# Mutating a nanobody against a Mannheimia glycosyltransferase

The target is a glycosyltransferase from Mannheimia.

Target sequence: MNANQPTNQTVAVVSLTTAQPELERAIESVKNQSYPCKHYIFVNGEQYYRPASEIIQKFNNLTVIYSPMDIHNINELIAMLVKEDFVFYLSDKDFFAPTYIESQIKKAQ

Starting nanobody, numbered sequentially along the chain: QVQLVESGGALVQPGGSLRLSCAASGFTISLRTMRWYRQAPGKEREWVAGMIISIDLTSYEDSVKGRFTISRDDARNTVYLQMNSLKPEDTAVYYCNVPLGGSYWGQGTQVTVSS

Here is the predicted structure of the unmutated complex.
């Protein structure tokens, strides 16, 4: 790998979830991106563990992190765990258009 | 070509302040994760602070929380580390880092905190 030129750049999408029903659509929209993405799901609160897991279990290749509380602790976990070159947020109540990530990466070039 | 150039390191009294700069070229910082590390003599390089710029998320190692602040200037393609209430244990070479499919480092800038 040439240290002077960026190569195959990786993308993370981060969703913090309280098990909203739209989480499934959010996950589908990341799975269907035209650019490969790793989707991190942070389940923030023990009350959400089971309902979020019922949605999440329908999908492969998700990275799921269960955290009991404190928004500050979540930020530290995100910083520690998410190693991809690009990082995007996606609300569990929203979704990305199919080429959204690709278009954003082009802007960074 | 990807390049990171740190500056702003100096000799300073305990309790003093410094601002370090990391000027980036060969890429735009605006969607990146930028990090500061430090390495004291005879020790391993340790993470100090990070910023996931695309989501405006900052994070800090416990011993620097409340004293250090990471920030950026997109127009200058530069990341900063404001260091306040400096202590002798903050003495180290400070490095800027960016992951771009591999790990890229600057040359470092020396910070010395001594009375």
């Amino acid at each position: 790998m040439n240290a002077n030129q960026p190569t195959n750049q990786t993308v993370a999408v981060v969703s913090l979830t309280t098990a909203q029903p739209e989480l499934e659509r959010a996950i589908e929209s990341v799975k269907n991106q035209s650019y490969p993405c790793k989707h991190y799901i942070f389940v923030n609160g023990e009350q959400y563990y089971r309902p979020a897991s019922e949605i999440i279990q329908k999908f492969n290749n998700l990275t799921v992190i269960y955290s009991p509380m404190d928004i500050h602790n979540i930020n530290e976990l995100i910083a520690m765990l998410v190693k991809e070159d690009f990082v995007f947020y996606l609300s569990d109540k929203d979704f990305f258009a199919p080429t959204y990530i690709e278009s954003q990466i082009k802007k960074a070039q | 070509q990807v390049q990171l150039v740190e500056s702003g390191g100096a000799l300073v009294q305990p309790g003093g302040s410094l601002r370090l700069s990391c000027a980036a070229s060969g890429f735009t910082i605006s969607l990146r994760t930028m990090r500061w590390y430090r390495q004291a003599p005879g020790k391993e390089r340790e993470w100090v602070a990070g910023m996931i710029i695309s989501i405006d998320l900052t994070s800090y190692e416990d011993s620097v929380k409340g004293r250090f602040t990471i920030s950026r200037d997109d127009a200058r393609n530069t990341v900063y580390l404001q260091m306040n209430s400096l202590k002798p244990e903050d003495t180290a070479v400070y490095y800027c880092n960016v992951p771009l499919g591999g790990s890229y480092w600057g040359q470092g800038t020396q910070v010395t905190v001594s009375s």

Nothing here is measured in a lab: all structures and outcomes are computed predictions.

## Arginine 32 to threonine

The first candidate changes arginine 32 to threonine in the binder's CDR1 loop, and it ranks lower than the start. Neither version has a reliable placement on the target, so contacts cannot explain the drop. Arg32 stays.

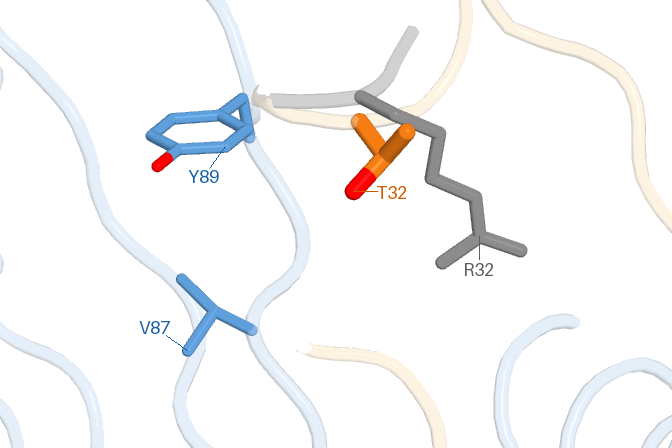
Arginine 32 to threonine near target Val87 and Tyr89, with the old binder laid onto the new pose, the old side chain gray, the new one orange and target residues blue. The close-ups each come from a single predicted structure, whose polar contacts are dashed; the discussion ignores those that don't recur across predictions.

## Threonine 33 to valine

Mutating threonine 33 to valine, also in CDR1, underperforms in silico. A methyl replaces a hydroxyl, but the pose is uncertain both before and after, leaving no structural explanation. The start remains the working design.

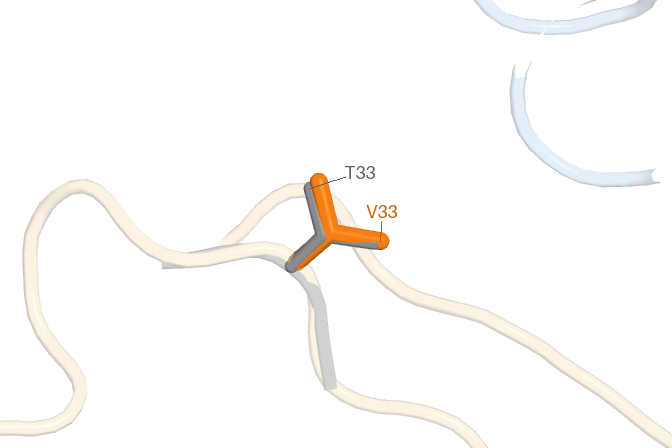
Threonine 33 to valine, with the old binder laid onto the new pose and no target residue near enough to draw.

## Isoleucine 55 to leucine

In CDR2, isoleucine 55 to leucine is predicted to stabilize the complex greatly. The nanobody now has a well-defined pose, with Leu55 nestled against the target's Val14, Val87 and Tyr89, a hydrophobic patch on its strands.

The two side chains are isomers, but isoleucine branches right beside the backbone and leucine one carbon farther out. Leucine's forked tip probably reaches the patch without crowding its entrance. This becomes the working design.

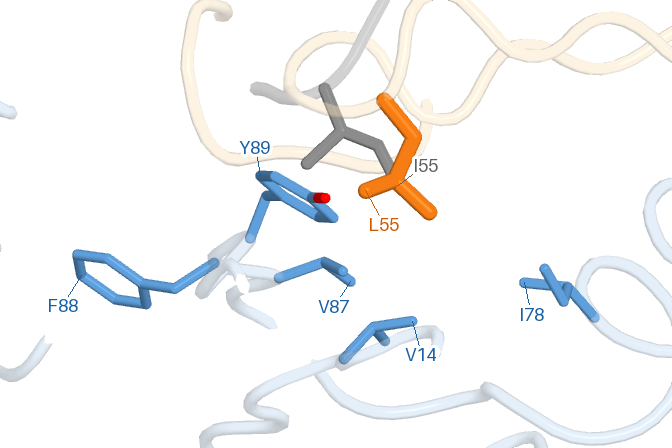
Isoleucine 55 to leucine, with target Val14, Ile78, Val87, Phe88 and Tyr89.

## Serine 59 to glycine and leucine 100 to isoleucine

This candidate pairs serine 59 to glycine in CDR2 with leucine 100 to isoleucine in CDR3, and it ranks far lower. In the working design, Ser59 grazes the target's Ala79 and Leu100 rests on its Pro6. With both changed, the pose becomes uncertain. Glycine may loosen the backbone, or isoleucine may fit poorly, but this pair cannot separate the two. Neither is kept.

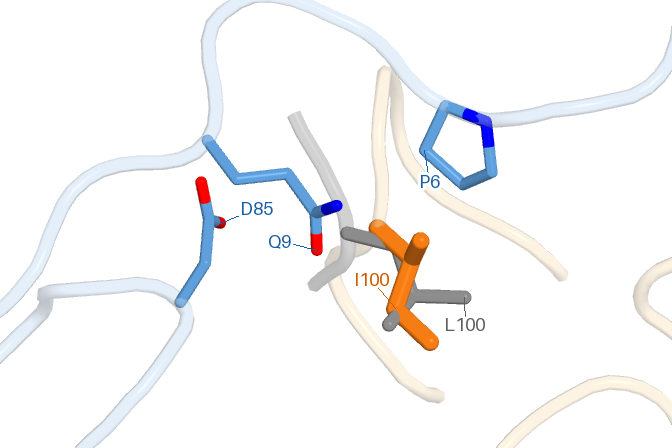
Leucine 100 to isoleucine near target Pro6, Gln9 and Asp85, with the variant laid onto the earlier pose.

## Leucine 57 to histidine

Changing leucine 57 to histidine in CDR2 is predicted to destabilize the complex severely. Leu57 lies against Asn75 and Ile78 on a target helix, whereas the histidine version has no dependable placement. A rigid, polar ring is probably a poor partner for the nonpolar Ile78. The mutation is dropped.

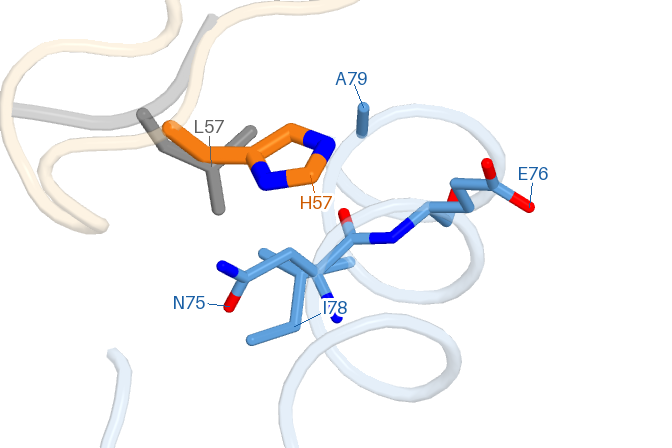
Leucine 57 to histidine near target Asn75, Glu76, Ile78 and Ala79, with the variant laid onto the earlier pose.

## Leucine 57 to valine

At the same position, leucine 57 to valine outperforms the working design in silico. Val57 keeps the contacts with the target's Asn75 and Ile78, and the binder's Ile52 now reaches Ile78 too. A shorter side chain that is still hydrophobic may let CDR2 settle closer to the helix. Val57 joins Leu55 in the working design.

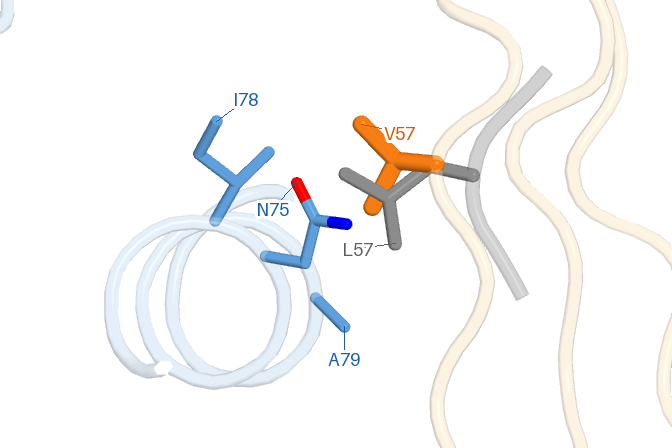
Leucine 57 to valine, with target Asn75, Ile78 and Ala79.

## Leucine 31 to asparagine

With leucine 31 to asparagine in CDR1, the candidate ranks much lower. Leu31 leans on the target's Phe86 and Phe88 while its backbone hydrogen-bonds to the backbone of Val87 between them. Asparagine leaves the pose unresolved. It resembles leucine in shape, so the likely problem is a polar amide facing aromatic rings. Leu31 stays.

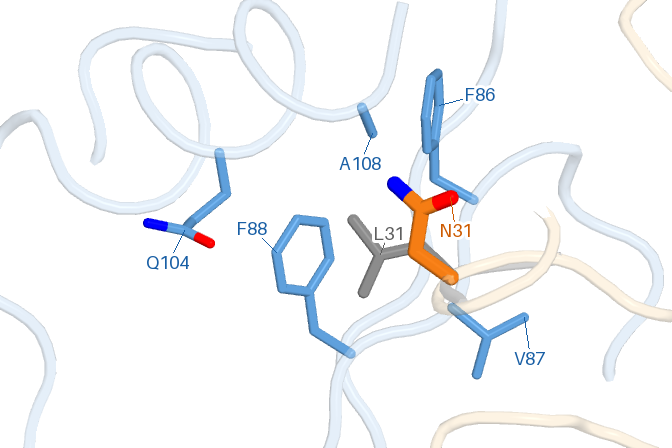
Leucine 31 to asparagine near target Phe86, Val87, Phe88, Gln104 and Ala108, with the variant laid onto the earlier pose.

## Arginine 32 to threonine, with Leu55 and Val57 in place

Applied to the current working design, arginine 32 to threonine underperforms badly in silico. This time there are contacts to examine: Arg32 hydrogen-bonds to the target's Gln9 and to the backbone of Asp85, and it lies along Phe86. Threonine is probably too short to do those jobs, and the nanobody no longer settles into a clear position. Arginine is retained.

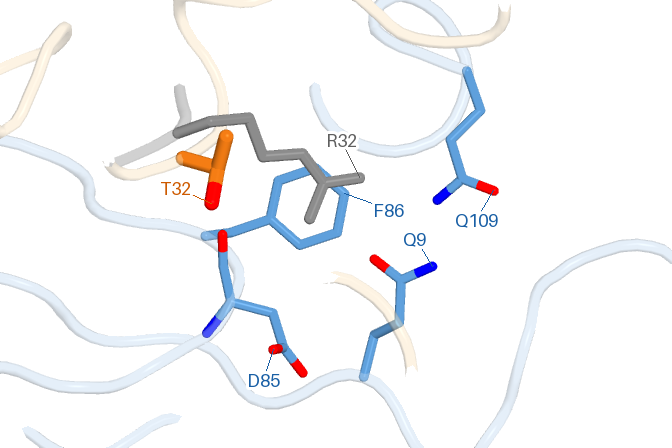
Arginine 32 to threonine near target Gln9, Asp85, Phe86 and Gln109, with the variant laid onto the earlier pose.

## Leucine 31 to isoleucine and arginine 32 to valine

Together, leucine 31 to isoleucine and arginine 32 to valine are predicted to destabilize the complex sharply. No trustworthy pose remains. Isoleucine may meet the target's Phe86 and Phe88 differently, while valine's side chain cannot hydrogen-bond to Gln9 or Asp85. Losing arginine could be enough, given the threonine result, so isoleucine cannot be judged separately. Both are discarded.

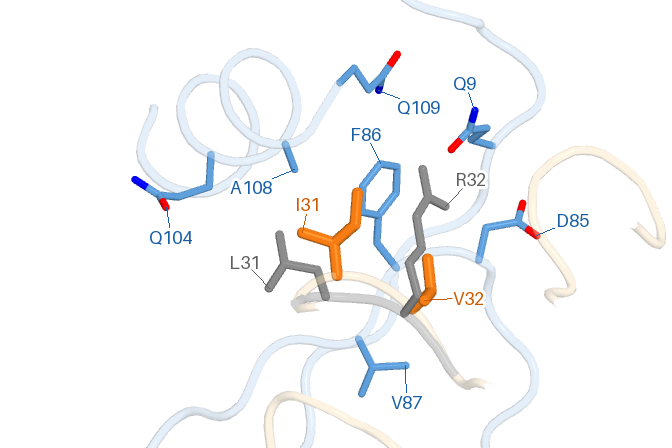
Leucine 31 to isoleucine and arginine 32 to valine near target Gln9, Asp85, Phe86, Val87, Gln104, Ala108 and Gln109, with the variant laid onto the earlier pose.

## Arginine 32 to asparagine and serine 59 to tyrosine

Combining arginine 32 to asparagine with serine 59 to tyrosine ranks far below the working design. The placement is again uncertain. Asparagine can form hydrogen bonds but lacks arginine's reach and charge, and tyrosine adds a large ring where serine only brushes the target's Ala79. Either could be responsible, and neither carries forward.

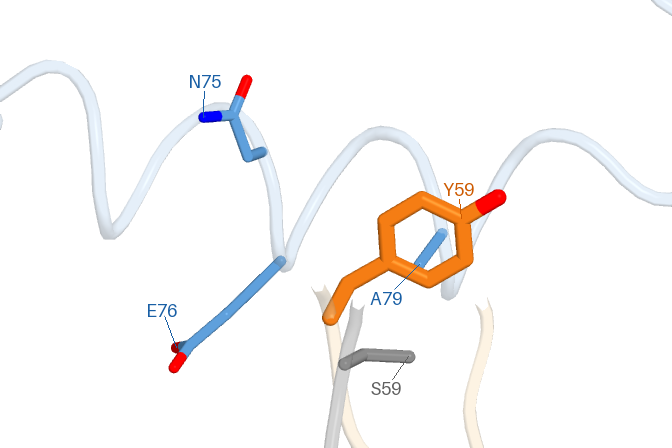
Serine 59 to tyrosine, with target Asn75, Glu76 and Ala79.

## Leucine 55 to valine

Shortening leucine 55 to valine underperforms by a wide margin in silico. The defined pose, with Leu55 on the target's Val14, Val87 and Tyr89, is gone. Valine branches beside the backbone just as the original isoleucine does, which suggests that this patch needs leucine's shape as well as its hydrophobicity. Leu55 stays.

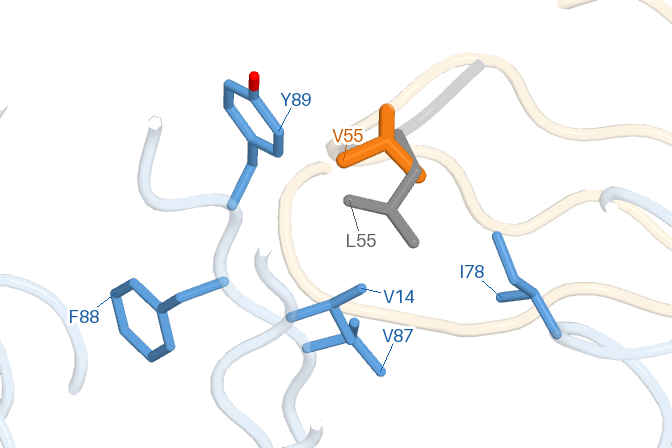
Leucine 55 to valine near target Val14, Ile78, Val87, Phe88 and Tyr89, with the variant laid onto the earlier pose.

## Isoleucine 52 to leucine

The CDR2 mutation isoleucine 52 to leucine ranks much lower. Ile52 bridges the target's helix and strand, touching Ile78 and Val87. Leu52 keeps Val87 but trades Ile78 for Ala79 and Val82. Over in CDR1, Thr28 loses its hydrogen bonds and packing with the target's Ala108.

Moving the branch outward may shift how the whole nanobody sits. The swap that helps at position 55 hurts here, and the working design keeps Ile52.

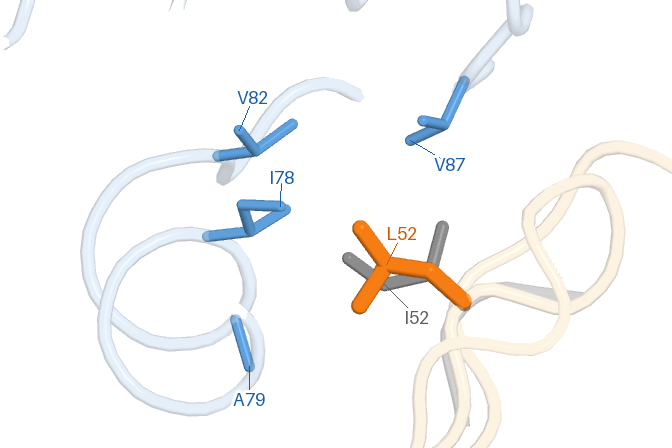
Isoleucine 52 to leucine, with target Ile78, Ala79, Val82 and Val87.

## Threonine 28 to serine and proline 99 to lysine

The candidate with threonine 28 to serine in CDR1 and proline 99 to lysine in CDR3 is predicted to stabilize the complex. Thr28 touches the target's Ala108 and hydrogen-bonds to its backbone, while Ser28 makes no lasting contact. Pro99 only skims the target's Asp85, while Lys99 forms a salt bridge with it.

The new charge pair is a plausible source of the gain, though neither mutation is tested alone. Both enter the working design.

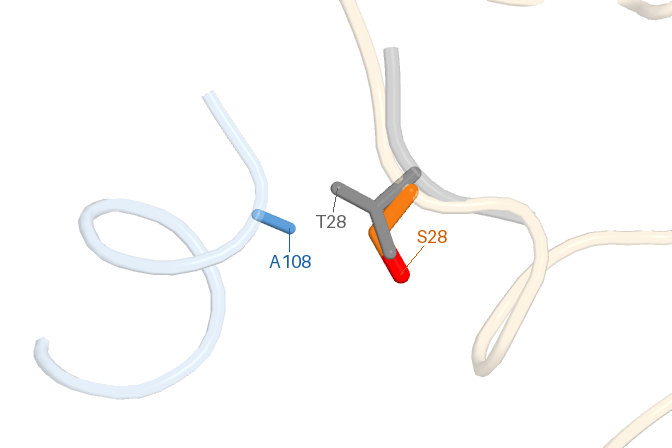
Threonine 28 to serine, with target Ala108.

## Leucine 100 to isoleucine

On its own, leucine 100 to isoleucine ranks about level with the working design. Leu100's contact with the target's Pro6 gives way to glancing ones with Gln9 and Asp85, so the Pro6 contact seems dispensable. This points toward glycine 59 as the trouble in the earlier pair, although the rest of the binder has changed since. Leu100 stays.

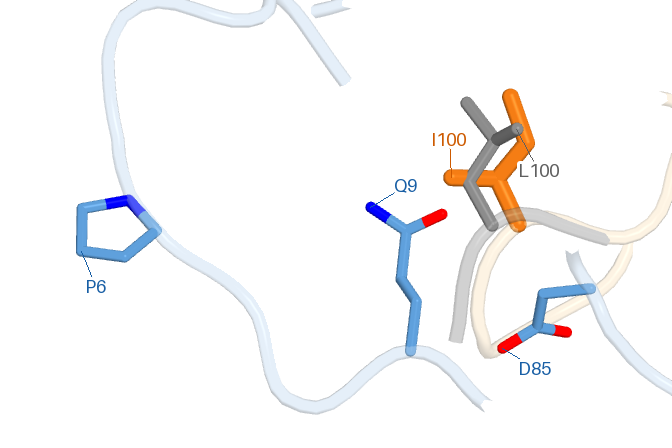
Leucine 100 to isoleucine, with target Pro6, Gln9 and Asp85.

## Isoleucine 52 to methionine and leucine 100 to tyrosine

Pairing isoleucine 52 to methionine with leucine 100 to tyrosine underperforms in silico. Met52 keeps the target's Ile78 and adds Ala79 and Val82, but lets go of Val87. Tyr100 still sits on the target's Pro6, and the binder's Leu31 picks up the target's Gln104.

Like leucine, methionine fails to span Ile78 and Val87, which may matter more than the added contacts. Tyrosine could also contribute to the drop. Neither is adopted.

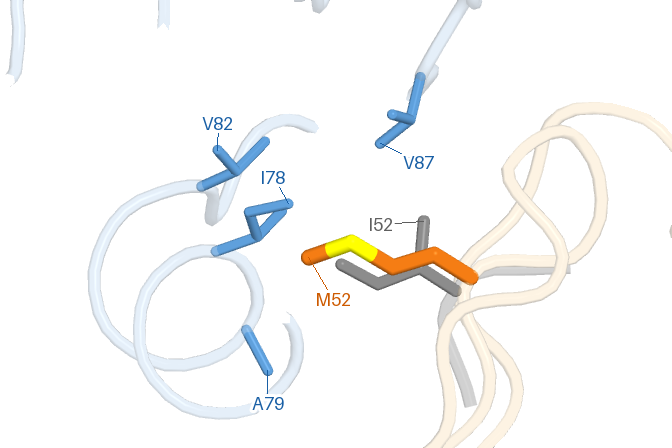
Isoleucine 52 to methionine, with target Ile78, Ala79, Val82 and Val87.

## Leucine 31 to glycine

Mutating leucine 31 to glycine is predicted to destabilize the complex heavily. The nanobody loses its clear placement. Glycine could in principle keep the backbone hydrogen bond to the target's Val87, but it offers no side chain to Phe86 and Phe88 and makes the loop more flexible. As with asparagine, lost hydrophobic packing is the likely cost. Leu31 is kept.

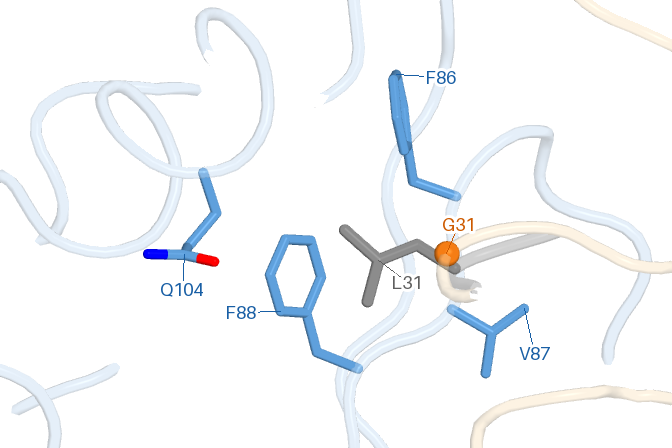
Leucine 31 to glycine near target Phe86, Val87, Phe88 and Gln104, with the variant laid onto the earlier pose.

## Serine 28 to isoleucine

Serine 28 to isoleucine leaves the ranking essentially unchanged. Unlike Ser28, Ile28 touches the target's Ala108 and forms a backbone hydrogen bond with it. Since restoring these contacts brings no clear gain, they probably count for little once Lys99 is present. Ser28 remains.

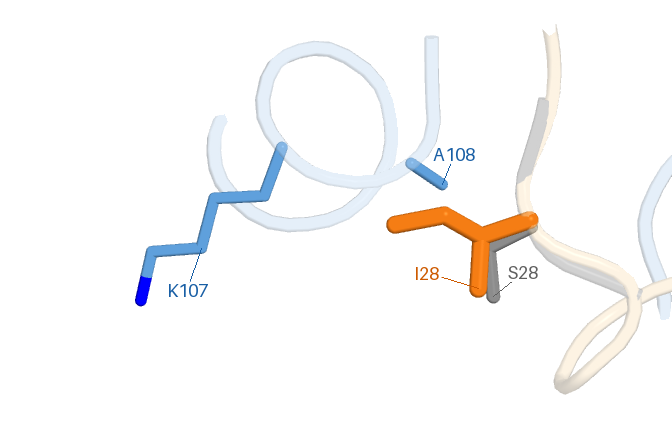
Serine 28 to isoleucine, with target Lys107 and Ala108.

## The resulting design

The best design overall carries threonine 28 to serine, isoleucine 55 to leucine, leucine 57 to valine and proline 99 to lysine. It ranks far higher than the start and has a confidently predicted interface.

Final sequence: QVQLVESGGALVQPGGSLRLSCAASGFSISLRTMRWYRQAPGKEREWVAGMIISLDVTSYEDSVKGRFTISRDDARNTVYLQMNSLKPEDTAVYYCNVKLGGSYWGQGTQVTVSS

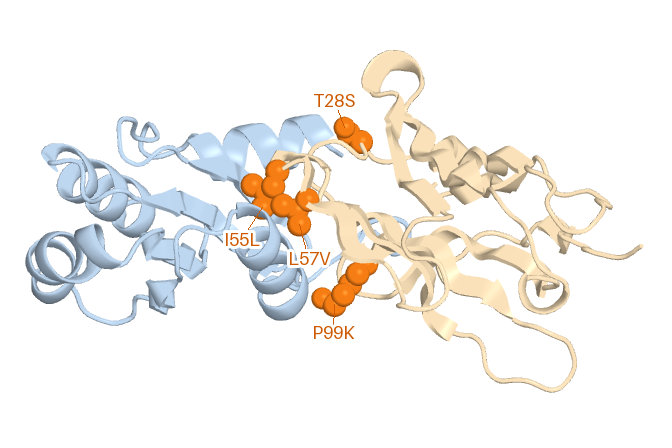
The whole final complex, with the target pale blue, the binder pale orange and side chains that differ from the start as orange spheres.

## What this target wants from a binder

The predictions favor closely fitted hydrophobic side chains on the target's Phe86 to Tyr89 strand and the nearby helix. The binder does best with leucine at 31 against Phe86 and Phe88, leucine at 55 against Val14, Val87 and Tyr89, isoleucine at 52 between Ile78 and Val87, and a compact valine at 57 against Asn75, Ile78 and Ala79. The binder's Leu31 backbone and Ser54 also hydrogen-bond to the backbone of the target's Val87.

Around that core, the predictions favor long, positively charged side chains. The binder's Arg32 reaches the target's Gln9, Phe86 and Asp85 backbone, and Lys99 pairs with Asp85, which also hydrogen-bonds to the backbone of the binder's Gly101. The framework's Lys65 forms a salt bridge with the target's Glu76, though no candidate tests it.

Binder positions 28 and 100 tolerate isoleucine without benefit, and Ser59 is best left alone on the limited evidence of paired mutations. The predictions argue against a polar or missing side chain at 31, a short one at 32, branching beside the backbone at 55, histidine at 57 and leucine at 52. On this surface, even hydrophobic isomers are not expected to be interchangeable.